# Mutating a minibinder against an IDEAL domain-containing protein

The target was an IDEAL domain-containing protein from Bacillaceae: MSDNQSFVTVGDWVTGHSINDELFTGFVEAVNAKLNTVKVYVTESDHKNTIGKTIETFQSKIKYFPPVEEQSRAHLLNLIDLSLMSGDKNWFLHLTEDLKVLDELEAASDSQYIPH

The starting design was a 94-residue minibinder: MDEFERARRRVRERSRRLAAKYPDAIADVARREFSVAEVDGHRAFYVPLPDDRGRLLIAVVDPAGEPLVVLPVPVTVAPYIEPRRVTQLIRANQ

Predicted starting complex, target first:
């Protein structure tokens, strides 16, 4: 079992709280192992003024942004953009098929359709 | 013309519009020493927008800092983009 001795490194996405208990999401720009602090470039926060800024907080106040195994429509649309600008046609075709499947599942679950 | 190339052309046009709309936001992040990915001096960043809290940009810049590709991404999606996909994006747009 892995402890929270996570290998937080530059470029990792994290969520946590600032020293002022502001909730944030961002990515790590620097790690200070001597002080047990990290500098995080904030991309989302419950405090608007922290967005776009680098904050410094303790490693104990952050954690890895948890992986989500489920792909949402927003995630698929972004990956489609990436596949297009990466010139990866096989990846693009795979993603567009996944999107069609997702759209069909959502239509079926939301349907209040009366067949006749 | 196939659907892939038409879609790619539309995304490229949007990329140019976003780069033109947010030049200061991209430049501010590009001046930082940190990049999310780097290949042959080309760097990628996530760029928060001053007028849209729900989205970031993924911006790829050349060594001079000029944007080559700019894509929107929801803030909730960006953490799930595998780093290798950002590297792939850079390599394709060098």
């Amino acid at each position: 079992m892995s402890d929270n001795q996570s290998f937080v490194t530059v470029g990792d996405w994290v969520t946590g709280h600032s020293i002022n208990d502001e909730l944030f999401t961002g990515f790590v720009e620097a790690v200070n192992a001597k002080l047990n602090t990290v500098k995080v470039y904030v991309t989302e926060s419950d405090h608007k003024n922290t967005i776009g800024k680098t904050i410094e907080t303790f490693q104990s106040k952050i954690k890895y942004f948890p992986p989500v195994e489920e792909q949402s429509r927003a995630h698929l649309l972004n990956l489609i953009d990436l596949s297009l600008m990466s010139g990866d046609k096989n990846w693009f075709l795979h993603l567009t098929e996944d999107l069609k499947v997702l759209d069909e599942l959502e239509a079926a679950s939301d349907s209040q359709y009366i067949p006749h | 013309m196939d659907e892939f190339e038409r879609a790619r052309r539309r995304v490229r046009e949007r990329s140019r519009r976003l780069a033109a709309k947010y030049p200061d936001a991209i430049a501010d992040v590009a001046r930082r020493e940190f990049s999310v990915a780097e290949v042959d001096g080309h760097r990628a960043f996530y760029v928060p927008l001053p007028d849209d809290r729900g989205r970031l940009l993924i911006a790829v810049v050349d060594p001079a800092g000029e944007p080559l590709v700019v894509l929107p991404v929801p803030v909730t999606v960006a953490p799930y983009i595998e780093p290798r996909r950002v590297t792939q994006l850079i390599r394709a747009n060098q």

The site had two main surfaces. On the target's helical side, L82, L84 and M85 offered hydrophobic contacts beside the charged D81 and K89. Its strands presented the aromatic W13, F27 and Y41, while its loop residues F65, P67 and V68 met binder Y80.

All structures and binding outcomes here were predicted, not measured. Each candidate was made from the best design so far, the incumbent, and compared with it.

## S to P at position 35

Carrying S to P at position 35, the binder was essentially unchanged in predicted binding. This loop serine had no stable target contact, and proline only grazed target V10. The starting design remained the incumbent.

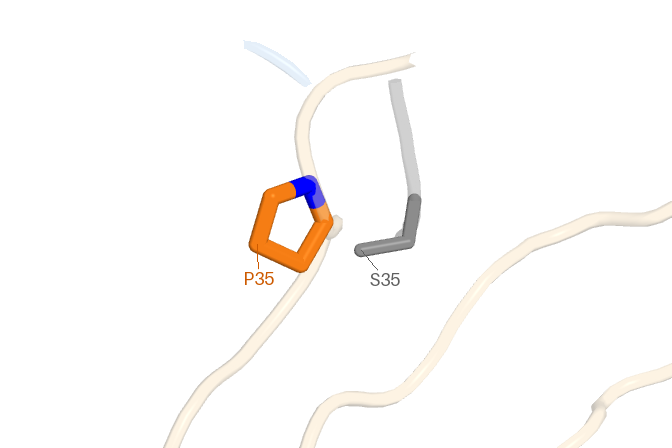
S to P at position 35, with the old side chain gray and the new one orange; target residues, blue in close-ups, were too distant to draw here. Here and below, any dashes link polar atoms that lie close in one sampled model; a bond that most other predictions lack is treated as absent in the text.

## Y to F at position 80

With Y to F at position 80, the binder was expected to bind about as tightly, and the mutation was dropped. The loop's ring still touched target P67 and V68 but lost F65 and a hydrogen bond to the P66 backbone, suggesting that the hydroxyl was dispensable.

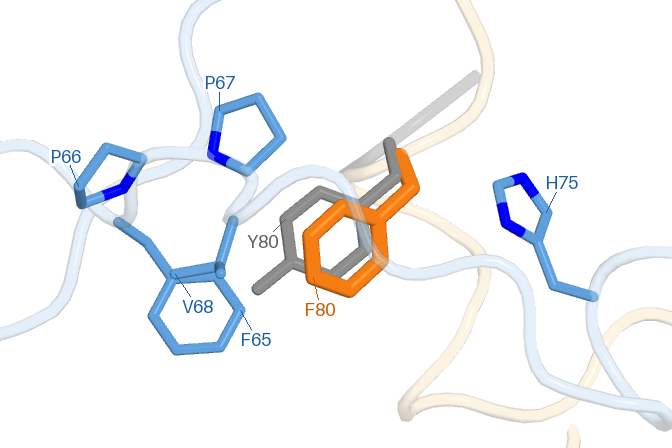
Y to F at position 80, with target F65, P66, P67, V68 and H75.

## Y to F at position 46

The candidate with Y to F at position 46, modelled with the target, was seemingly a stronger binder and became the incumbent. Either ring, projecting from the second strand, lay against target W13 and F27, so the contacts did not explain the gain. Burying a hydroxyl costs favorable interactions with water, a cost that phenylalanine may have avoided.

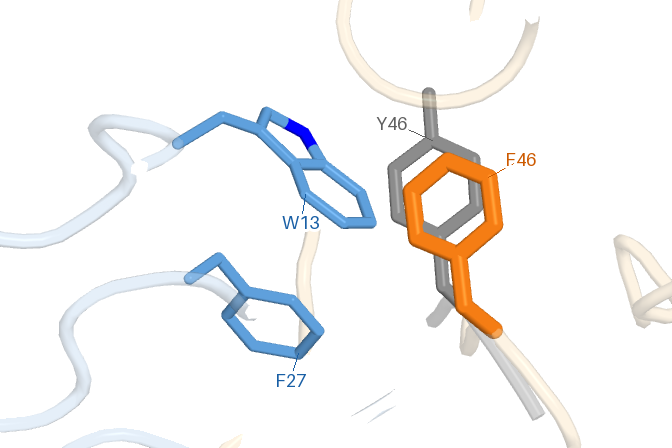
Y to F at position 46, with target W13 and F27.

## F to P at position 34

Carrying F to P at position 34, the binder formed a weaker predicted interaction than the incumbent, so phenylalanine stayed. Both loop residues touched target V10. The contacts left the cause open, though proline's smaller surface or constrained backbone might have mattered.

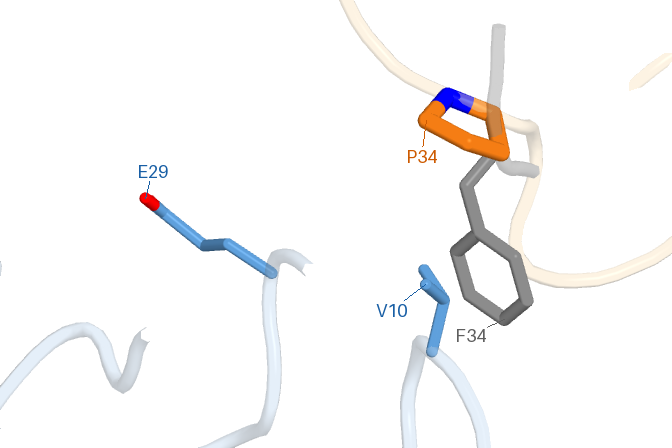
F to P at position 34, with the old binder overlaid on the new pose beside target V10 and E29.

## P to G at position 74

P to G at position 74 impaired predicted binding and was discarded. Proline, in the fourth strand, had only brushed target A74. Glycine made a backbone hydrogen bond to target N78, and binder R85 gained a salt bridge to target D88. Glycine's flexibility may have cost more than these contacts returned.

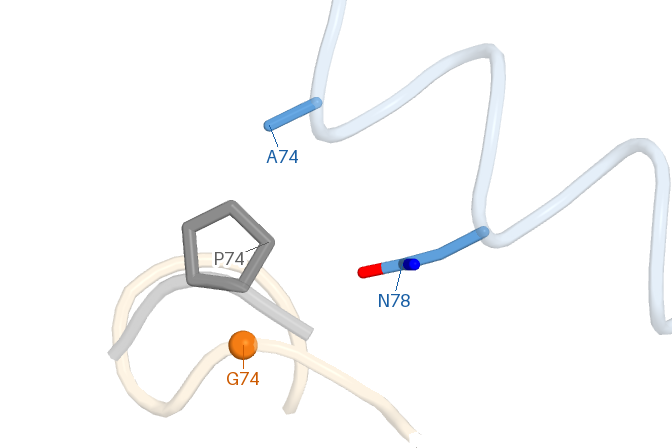
P to G at position 74, with target A74 and N78.

## Y to N at position 80

With Y to N at position 80, the binder was expected to bind about as tightly, leaving the incumbent in place. Tyrosine had rested on target F65 and V68, whereas asparagine touched P67 and hydrogen-bonded to the V68 backbone. The exchange, along with contact shifts elsewhere, apparently came out even.

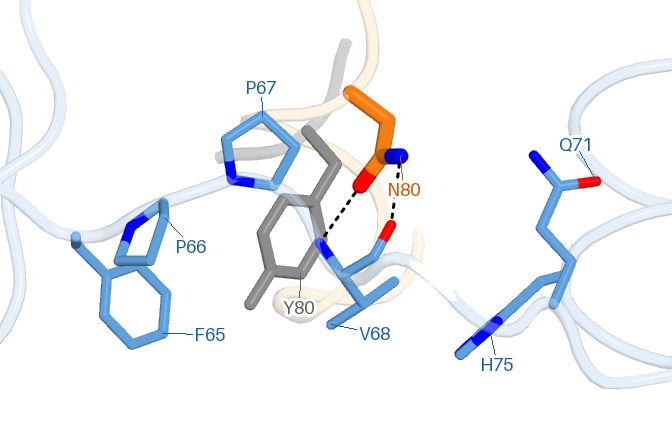
Y to N at position 80, with target residues including F65, P67, V68 and H75.

## K to R at position 21

The modelled candidate with K to R at position 21 seemed no different as a binder and was not kept. This first-helix position retained its positive charge, and neither residue consistently reached the target.

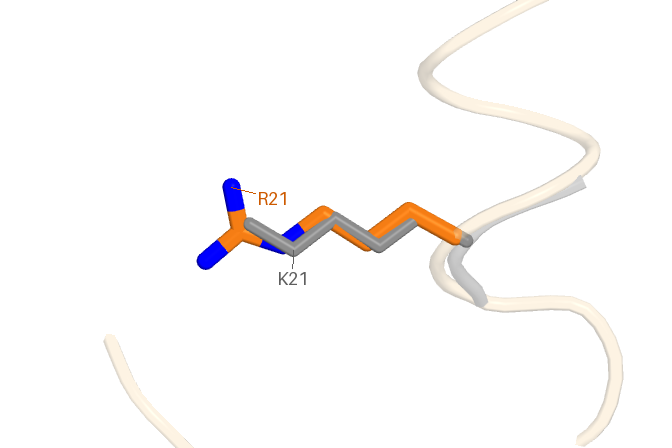
K to R at position 21, with no target residue near enough to draw.

## Y to Q at position 80

Carrying Y to Q at position 80, the binder formed a predicted interaction that roughly matched the incumbent's. Glutamine gave up tyrosine's packing against target F65 and V68 for a hydrogen bond to the V68 backbone. An aromatic ring again seemed optional, but tyrosine stayed.

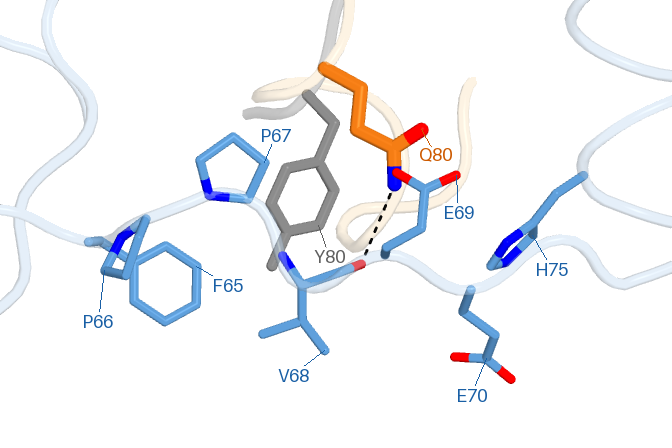
Y to Q at position 80, with target F65 through E70 and H75.

## Y to I at position 80

Y to I at position 80 left predicted binding about the same and was set aside. Isoleucine leaned on target H75 instead of F65 and V68, suggesting that this loop could find different partners for different side chains.

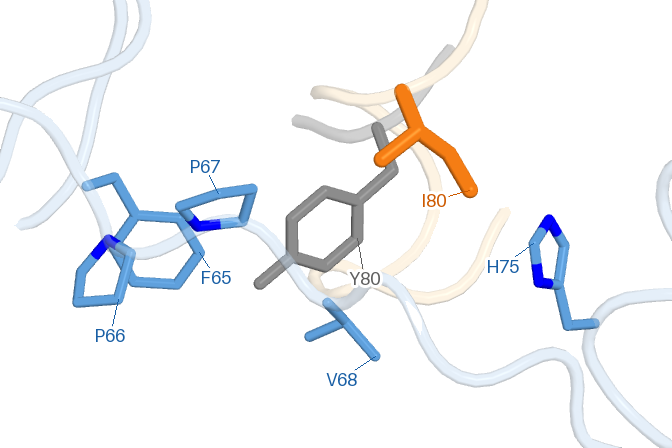
Y to I at position 80, with target F65, P66, P67, V68 and H75.

## R to P at position 53

With R to P at position 53, the binder was expected to bind less tightly, so arginine stayed. Arginine had skimmed target K48 and I51, while proline skimmed only I51, and binder V73 lost contact with target N78. Such marginal contacts explained little, though proline may have strained the loop.

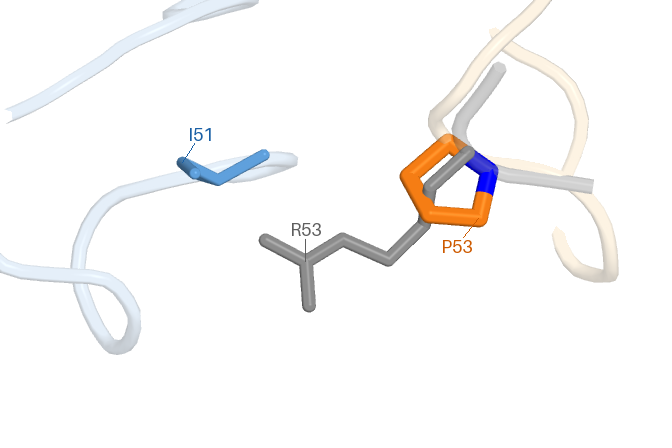
R to P at position 53, with the old binder overlaid on the new pose beside target I51.

## E to Y at position 33 and Y to N at position 80

The modelled candidate combining E to Y at position 33 with Y to N at position 80 seemed a stronger binder, and both mutations were carried forward. Asparagine traded target F65 for P67, kept V68, and hydrogen-bonded to H75 and the V68 backbone. Neither residue at loop position 33 held a steady target contact, and binder R32 lost its salt bridge to target E29.

Asparagine alone had been neutral, which pointed to Y33 or to the pairing. Y33 was never tested alone to distinguish them.

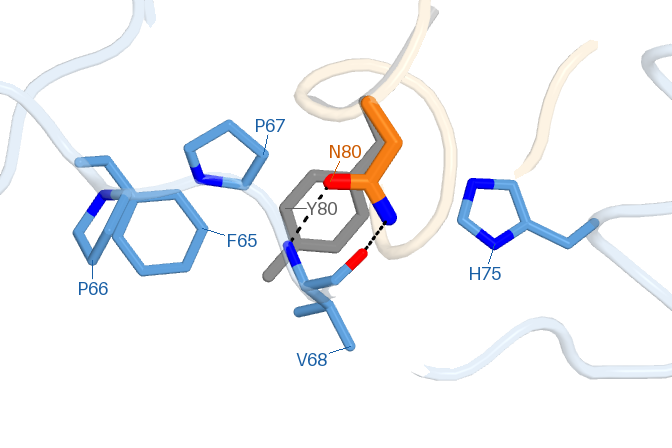
Y to N at position 80, with target F65, P66, P67, V68 and H75.

## S to V at position 35 and N to L at position 80

Carrying S to V at position 35 and N to L at position 80, the binder roughly matched the incumbent in predicted strength, and neither mutation was kept. Valine grazed target V10, as serine had, and also G11. Leucine lay against target V68 and H75 without asparagine's hydrogen bonds. Each mutation could have been neutral, or their effects could have cancelled.

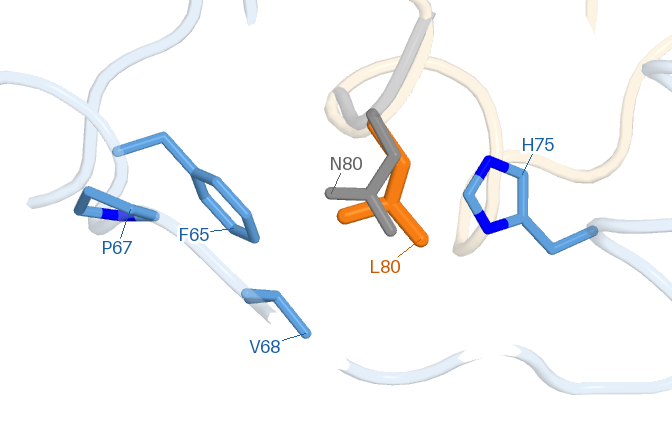
N to L at position 80, with target F65, P67, V68 and H75.

## F to P at position 34

F to P at position 34 now improved predicted binding, giving a new incumbent. Phenylalanine had been resting on target E29, whereas proline met V10. Binder Y33 gained packing and a hydrogen bond with target E29, and binder V36 reached target V10.

This mutation had been unfavorable before Y33 and N80 were present. Plausibly, proline helped by letting the neighboring tyrosine reach target E29, which the original glutamate would have repelled.

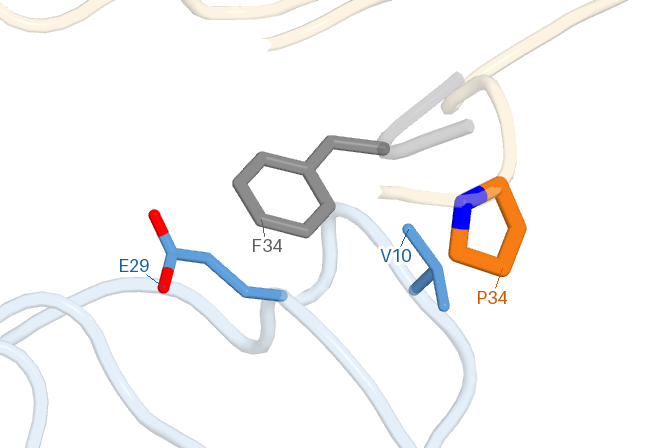
F to P at position 34, with target V10 and E29.

## N to L at position 80

With N to L at position 80 alone, the binder was expected to bind less tightly, so asparagine stayed. Leucine still touched target P67 and H75 but lost the V68 packing and the hydrogen bonds to H75 and the V68 backbone. Those contacts seemingly mattered in this background, despite the position's earlier tolerance.

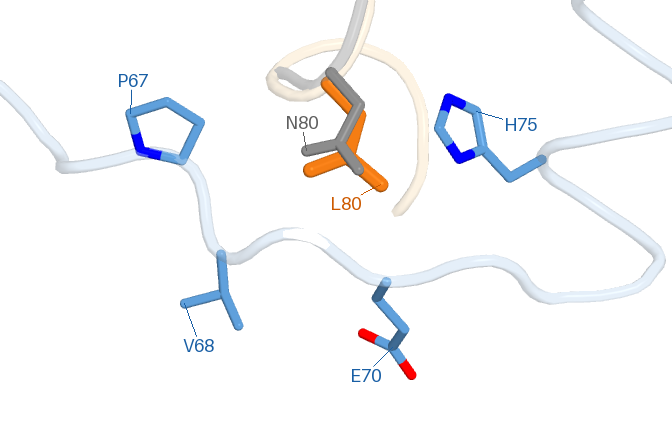
N to L at position 80, with target P67, V68, E70 and H75.

## F to Y at position 46

The modelled candidate with F to Y at position 46 seemed a far weaker binder and was rejected. Tyrosine kept phenylalanine's contacts with target G11, W13 and F27 and even hydrogen-bonded to W13, while binder P72 and V77 lost contacts with target N78. The new bond probably could not repay the cost of fitting a hydroxyl into this hydrophobic patch.

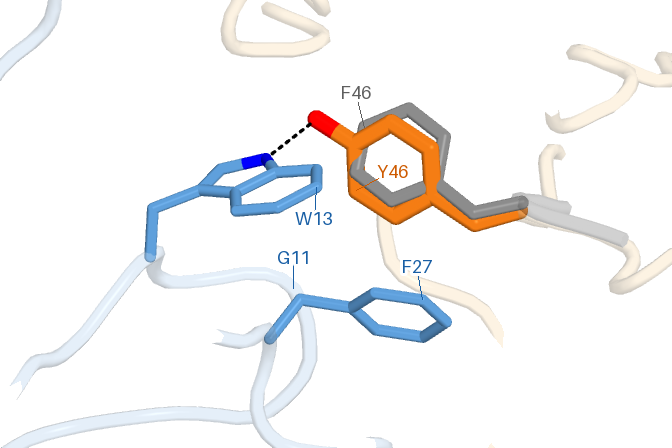
F to Y at position 46, with target G11, W13 and F27.

## Y to H at position 33

Carrying Y to H at position 33, the binder formed a predicted interaction comparable to the incumbent's, and tyrosine stayed. Histidine kept the packing against target E29 without the hydrogen bond, suggesting that the bond was not essential.

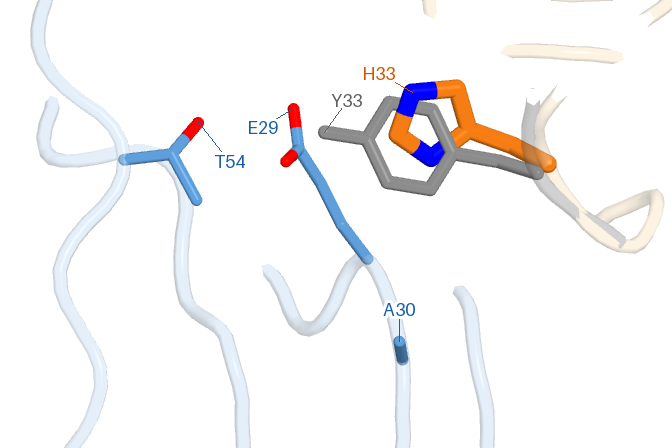
Y to H at position 33, with target E29, A30 and T54.

## Y to M at position 33

Y to M at position 33 impaired predicted binding and was not adopted. Like histidine, methionine touched target E29 without tyrosine's hydrogen bond. Since histidine had been tolerated, a flat ring may have suited this spot better than a flexible chain.

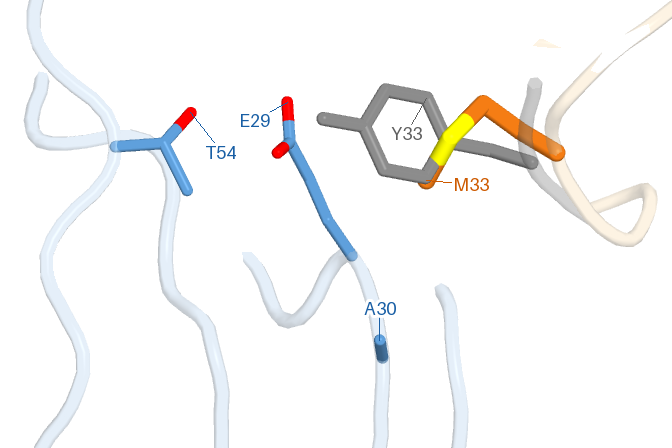
Y to M at position 33, with target E29, A30 and T54.

## The resulting design

The best design overall was: MDEFERARRRVRERSRRLAAKYPDAIADVARRYPSVAEVDGHRAFFVPLPDDRGRLLIAVVDPAGEPLVVLPVPVTVAPNIEPRRVTQLIRANQ

It carried E to Y at position 33, F to P at position 34, Y to F at position 46 and Y to N at position 80. Its predicted binding was far better than the starting design's, and its interface was modelled with confidence.

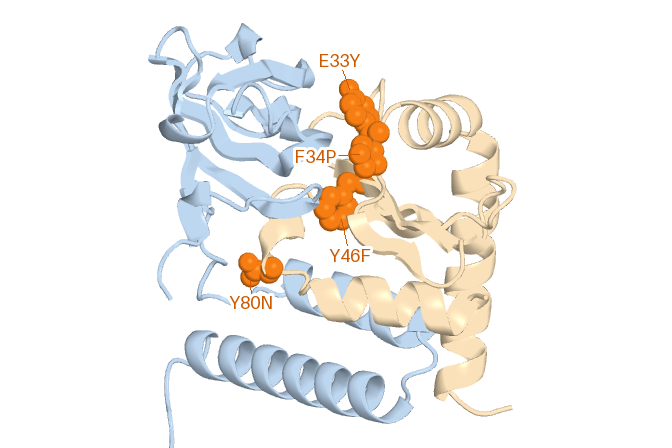
The whole final complex, with the target pale blue, the binder pale orange and the mutated side chains as orange spheres.

## What the predictions favored

The target's helical side was held by binder residues that were never varied, so their individual importance went untested. Hydrophobic F4, V11, L71 and L89 together covered target L82, L84 and M85. Binder D2, R14 and R85 formed salt bridges with target K89, D81 and D88, respectively.

Among the varied positions, the predictions most clearly favored phenylalanine at 46, against target W13 and F27. They also favored an aromatic ring at 33 beside target E29, proline at 34 once Y33 and N80 were present, and, in that setting, a hydrogen-bonding asparagine at 80 facing target V68 and H75. They disfavored a ring hydroxyl at 46, methionine at 33, proline at 53, glycine at 74 and, in the final background, leucine at 80.